# A nanobody against a methylated-DNA-[protein]-cysteine S-methyltransferase domain

Target, a methylated-DNA-[protein]-cysteine S-methyltransferase DNA binding domain-containing protein from Acidihalobacter (possibly a single domain of it): MTSRLIGALPMPWATLGVHAESDRLTGLDWLTAESDVTPEGGPLTTTERVLLERCRSQIERYLQDPAQGFDLPLTEALGTPFQRRVWAALCAIPTGEVRSYGTLAAALGSGPRAVAQACRANPWALVVPCHRVVSSNGWGGYGGATDTDSRLLRVKRAILAHEGATVQAHSSSAS

Starting binder, a nanobody numbered sequentially along its chain: EVQLVESGGGLVQAGGSLRLSCVASGITGGRFFAAWYRQPPGNERDWVATIMSGGKVYADSVKGRFTVSRDNAKNTLYLQMNSLEPEDTATYYCWDRNHQIWGQGTLVTVSS

The site centres on a target helix bearing Arg84, Arg85, Ala88, Ala89, Cys91 and Ala92. Around it lie a helical stretch at Ala106 to Leu108 and loops that include Pro66 to Asp71, Glu76, Pro94, Thr95 and Val127. The binder's CDR2 and framework cover the helices, while CDR3 reaches into the loops.

Every structure and outcome here is a computed prediction, and none comes from a binding measurement. Each mutant is built on, and compared with, the best design so far, called the incumbent.

## CDR3 and the CDR2 turn

Proline in place of the binder's Trp95 is predicted to impair binding severely. In the incumbent, the indole rests on target Ala92 and Pro94, whereas the mutant has no reliable docked position. Proline offers far less nonpolar surface and restricts the backbone at the base of CDR3, and either could account for the loss.

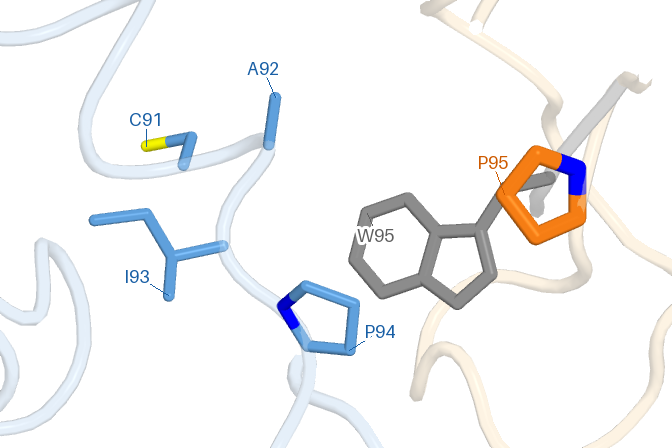
Proline in place of Trp95, overlaid on the incumbent's pose near target Ala92 and Pro94, with the old side chain gray, the new one orange and target residues blue. Throughout, dashed lines are the polar contacts of just the one model drawn; the discussion ignores those that don't recur across predictions.

The next mutant has glycine in place of Ser53, serine in place of Gly54 and tyrosine in place of Arg97, and is predicted to bind much worse. The original CDR2 residues only graze target Glu76, but Arg97 lies against target Cys91 and hydrogen-bonds to the backbone of Phe70 and Val127. No convincing complex emerges. The arginine has the most to lose, although this mutant cannot separate the three substitutions.

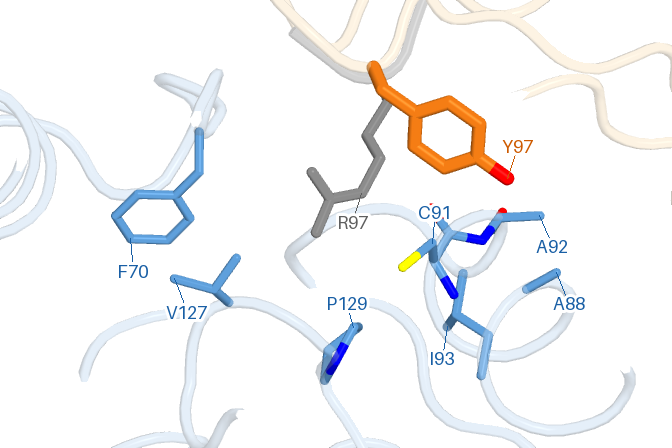
Tyrosine in place of Arg97, overlaid on the incumbent's pose beside target Phe70, Cys91 and Val127.

Asparagine in place of Gly54 is predicted to be tolerated, with no real gain. Where the glycine brushes target Glu76, the asparagine packs against it. This edge of the site appears to have room for a small polar side chain, but the added contact is not enough to displace the incumbent.

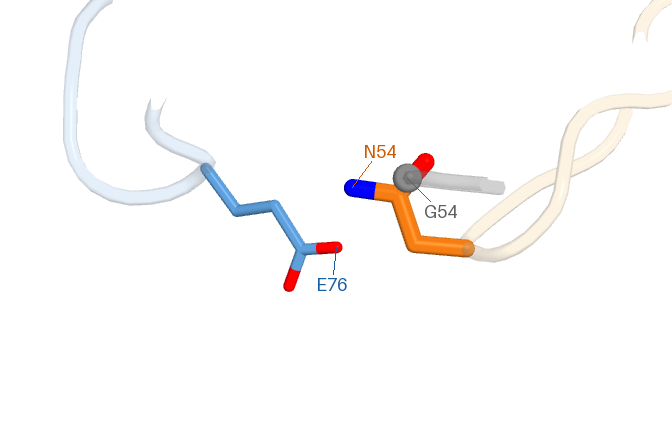
Asparagine in place of Gly54, next to target Glu76.

With leucine in place of Gln100, the binder is predicted to bind far more weakly. The glutamine contacts target Ala67 and Thr95, hydrogen-bonding to both the backbone and the side chain of the threonine. Leucine is similar in size but its side chain cannot form hydrogen bonds, and the mutant's placement becomes uncertain. Polar pairing therefore seems to matter more here than bulk.

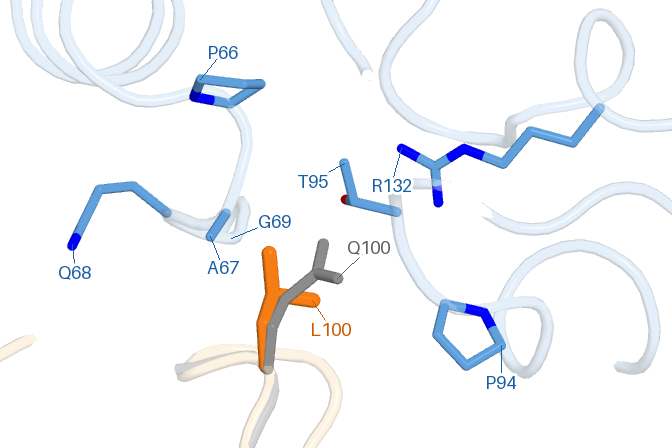
Leucine in place of Gln100, overlaid on the incumbent's pose near target Ala67 and Thr95.

Tyrosine in place of His99 is predicted to be harmless, leaving binding about the same. Both rings merely skim target Ala67, which suggests that this position contributes little to the interface. The incumbent is retained.

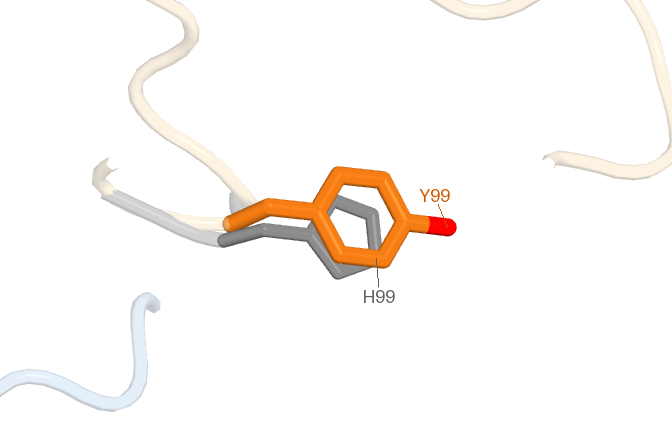
Tyrosine in place of His99, with no target residue near enough to be drawn.

Lysine in place of Arg97 is predicted to be highly damaging. The positive charge is preserved, yet the model no longer settles on a dependable complex. Arginine's flat guanidinium group can donate hydrogen bonds in several directions, here to the backbone of target Phe70 and Val127. Lysine's shorter side chain and single amino group probably cannot reproduce that geometry.

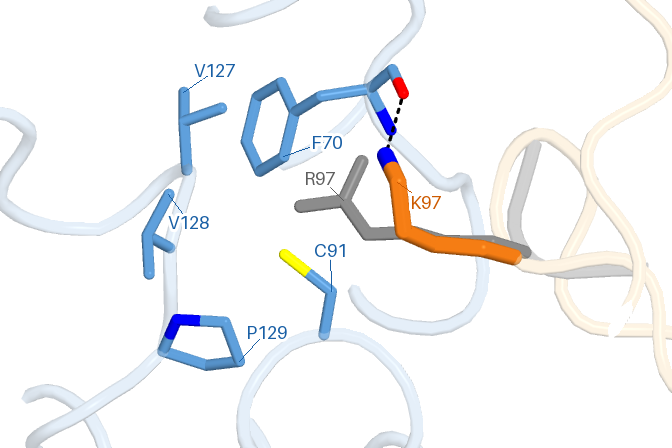
Lysine in place of Arg97, among target Phe70, Cys91 and Val127.

Isoleucine in place of Arg97 is likewise predicted to be very harmful, and no trustworthy binding mode is found. A branched hydrocarbon might suit target Cys91, but it has nothing to offer the backbone carbonyls. Together with the lysine result, this implies that neither charge nor nonpolar packing suffices. The starting design remains the incumbent.

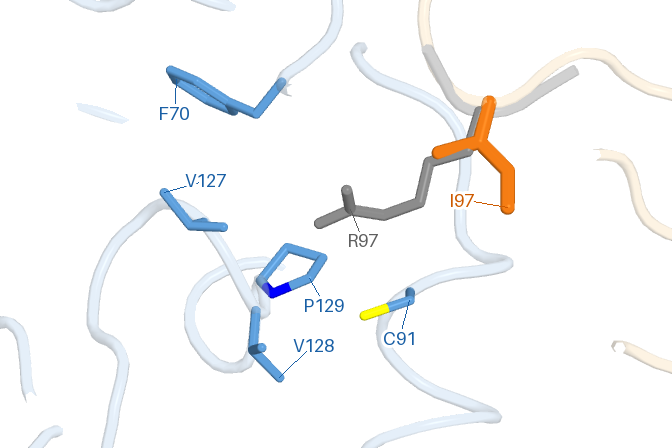
Isoleucine in place of Arg97, overlaid on the incumbent's pose near target Phe70, Cys91 and Val127.

## CDR2 along the central helix

Glutamate in place of Tyr58 is predicted to improve binding greatly, and this mutant becomes the incumbent. Tyr58 makes a backbone hydrogen bond to target Arg85, while Glu58 keeps no persistent contact with the target, so direct contacts do not explain the gain. A negative charge might favor the approach to target Arg84 and Arg85, or let CDR2 sit differently, but both ideas are conjecture.

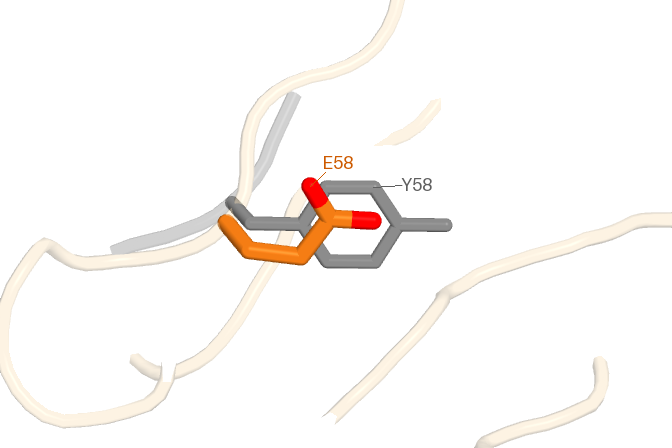
Glutamate in place of Tyr58, with no target residue within drawing range.

A mutant with arginine in place of Thr50 is predicted to bind much more weakly. The threonine fits against target Ala88 and Ala92, and with arginine the binder cannot be placed with confidence. These small residues let the binder come close to the helix, probably leaving neither space nor a charge partner for a long, basic side chain.

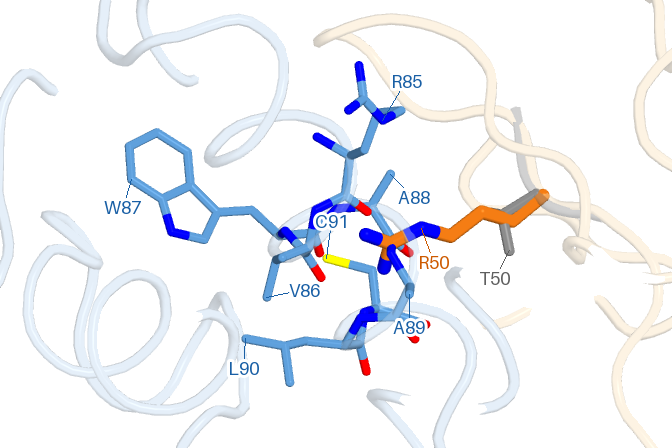
Arginine in place of Thr50, overlaid on the incumbent's pose against the target helix from Arg85 to Cys91.

Together, tyrosine in place of Ser53, aspartate in place of Val57 and tryptophan in place of Arg97 are predicted to impair binding sharply. In the incumbent, Ser53 hydrogen-bonds to target Glu76, Val57 leans on target Arg85 and Ala88, and Arg97 holds the loop backbone. The mutant yields no credible complex. Losing Arg97 could be sufficient, judging by its single substitutions, so little can be concluded about the other two positions.

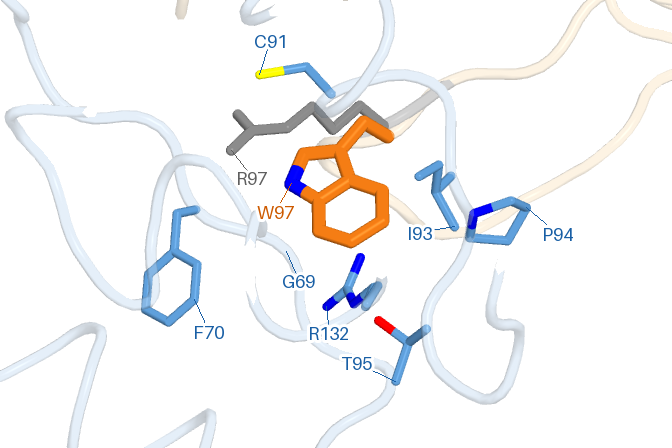
Tryptophan in place of Arg97, overlaid on the incumbent's pose near target Phe70, Cys91 and Pro94.

Threonine in place of Gly55 is predicted to be advantageous and is carried forward. The glycine has no lasting contact, whereas the threonine packs against target Arg84 and Arg85. Arginine side chains have nonpolar stems that a compact neighbour can rest on. This new surface plausibly outweighs the accompanying loss of the Ser53 hydrogen bond to target Glu76 and of Val57's contact with target Ala88.

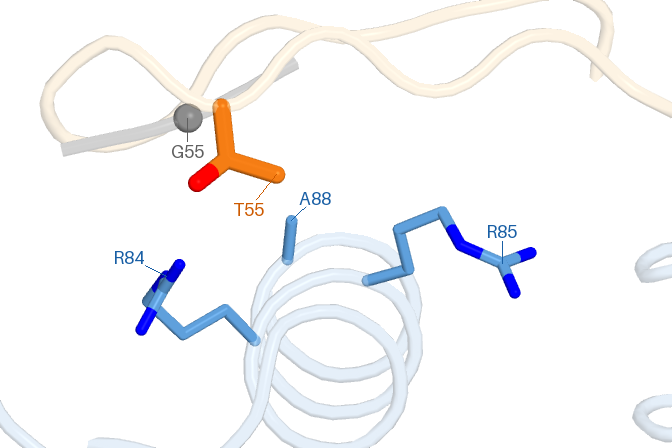
Threonine in place of Gly55, beside target Arg84, Arg85 and Ala88.

## CDR1, CDR2 and CDR3 around Cys91 and the acidic loop residues

The combination of valine in place of Phe33, glycine in place of Ser53 and serine in place of Gly54 is predicted to bind better, and it becomes the incumbent. Val33 only brushes target Cys91, on which the phenylalanine packs, and position 53 remains at the fringe of target Glu76. Ser54, unlike the glycine it replaces, hydrogen-bonds to Glu76 through both backbone and side chain. Elsewhere, binder Arg31 loses a backbone hydrogen bond to target Asp71, and binder Lys63 no longer sits near the like charge of target Arg85.

The Glu76 bonds and reduced repulsion are plausible sources of the gain, but no single substitution can be credited. The same CDR2 pair appeared earlier alongside tyrosine at 97, which now looks the likelier cause of that mutant's predicted loss, although the backgrounds differ.

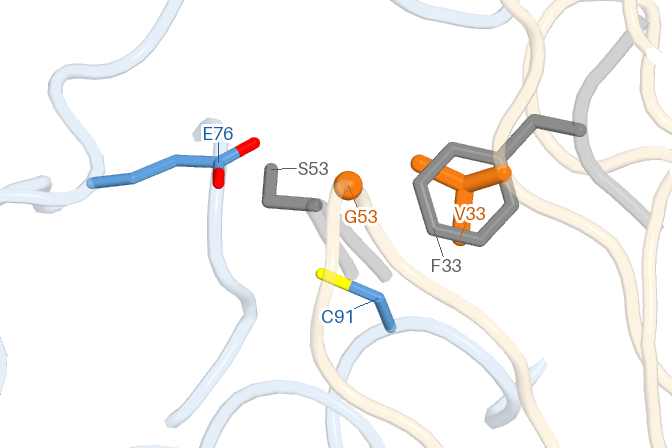
Valine in place of Phe33 and glycine in place of Ser53, with target Cys91 and Glu76.

Lysine in place of Asn98 is predicted to be tolerated, with binding essentially unchanged. Both residues pack on target Asp71 and share a backbone-to-backbone hydrogen bond with target Gly69. The lysine trades asparagine's hydrogen bond to Asp71 for a salt bridge, apparently an even exchange, perhaps because pairing charges costs them some hydration. The incumbent keeps Asn98.

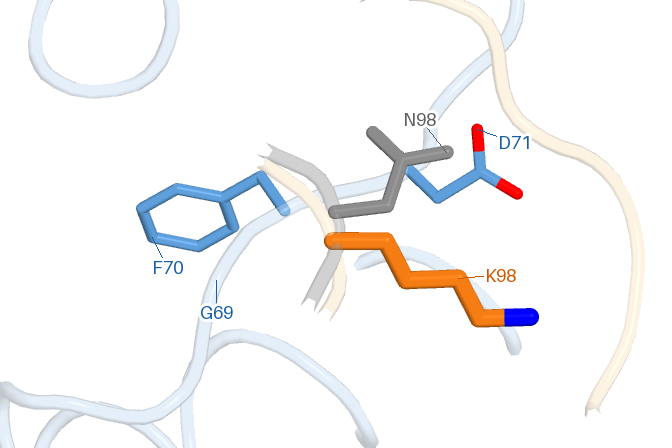
Lysine in place of Asn98, alongside target Gly69, Phe70 and Asp71.

A mutant carrying tryptophan in place of Met52, valine in place of Arg97 and methionine in place of Asn98 is predicted to bind far worse. In the incumbent, Met52 lies on target Ala88 and Cys91, Arg97 touches Cys91 and bonds to the Val127 backbone, and Asn98 engages Asp71. The mutant has no well-defined docking. It removes polar groups from CDR3 and may also crowd the helix, and these effects cannot be told apart.

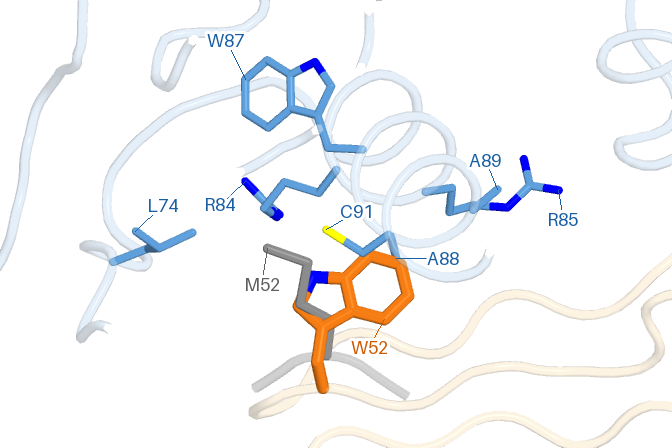
Tryptophan in place of Met52, overlaid on the incumbent's pose near target Trp87, Ala88 and Cys91.

Proline in place of Phe32, arginine in place of Met52 and tyrosine in place of Arg97 are jointly predicted to be very damaging. Here a complex is still modelled. Pro32 grazes target Asp71, where the phenylalanine has no steady contact, and Arg52 keeps target Ala88 but loses Cys91. Tyr97 packs on target Phe70 and Cys91 and preserves a hydrogen bond to the Val127 backbone. Binder Trp95 gains contact with Cys91, and Asn98 bonds to the Phe70 backbone, but Lys63 is again close to target Arg85.

These contacts do not fully explain so large a loss. A charge introduced against the nonpolar helix face, renewed repulsion and the missing guanidinium at 97 could each contribute.

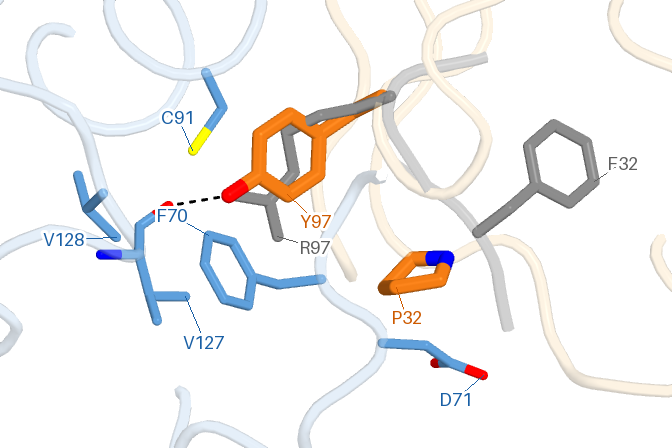
Tyrosine in place of Arg97 and proline in place of Phe32, near target Phe70, Asp71, Cys91 and Val127.

With aspartate in place of Gly53, asparagine in place of Thr55 and glutamate in place of Trp95, binding is predicted to be greatly impaired. The original residues respectively skim target Glu76, pack on Arg84, and cover Ala92 and Pro94, while the mutant finds no reliable orientation. Asp53 may repel Glu76, and Glu95 puts a charge against a nonpolar patch. The earlier proline result makes the loss of Trp95 a reasonable suspect, without isolating it.

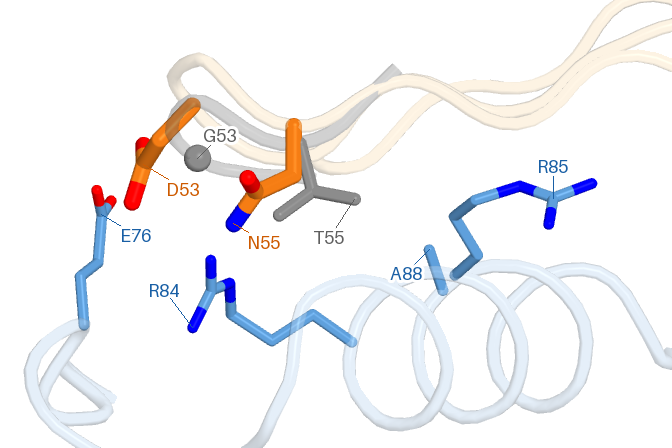
Aspartate in place of Gly53 and asparagine in place of Thr55, overlaid on the incumbent's pose near target Glu76, Arg84 and Arg85.

## The interface as a whole

The best design carries Val33, Gly53, Ser54, Thr55 and Glu58. Its interface is modelled with confidence, and it is predicted to bind much more tightly than the starting nanobody.

Final sequence: EVQLVESGGGLVQAGGSLRLSCVASGITGGRFVAAWYRQPPGNERDWVATIMGSTKVEADSVKGRFTVSRDNAKNTLYLQMNSLEPEDTATYYCWDRNHQIWGQGTLVTVSS

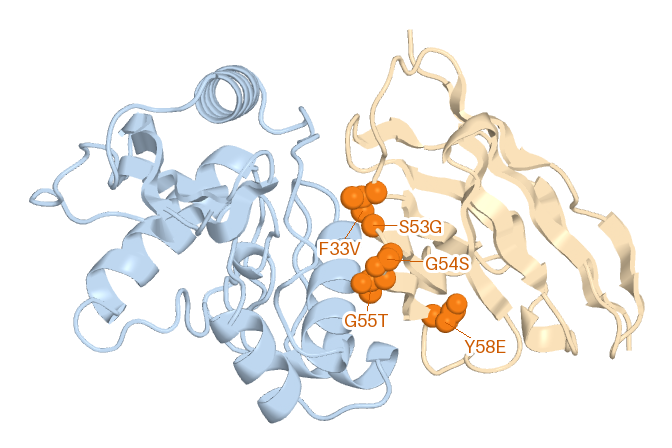
The final complex, with the target pale blue, the binder pale orange and the side chains that differ from the start shown as orange spheres.

The predictions favor a close, largely nonpolar fit over the target's central helix: a compact residue at binder position 50 against Ala88 and Ala92, methionine at 52 against Ala88 and Cys91, and tryptophan at 95 over Ala92 and Pro94. Framework residues Tyr37, Trp47 and Asp60 extend the interface to the Ala92 backbone, Ala89 and the stretch from Ala107 to Gly109, though none is varied here.

In the target's loops, the predictions favor well-placed hydrogen bonds, above all from binder Arg97 to the Val127 backbone and from Gln100 to Thr95. Position 98 accepts asparagine or lysine opposite Asp71, and position 99 accepts histidine or tyrosine. Along CDR2, the favored arrangement has threonine at 55 on target Arg84 and, as part of a combined change, serine at 54 facing Glu76. Glutamate at 58 gives the largest predicted gain despite having no steady contact.

The predictions argue against replacing Arg97, even with lysine, and against giving up the ring of Trp95, making position 100 nonpolar, or pressing a long, charged side chain into the alanine face of the helix.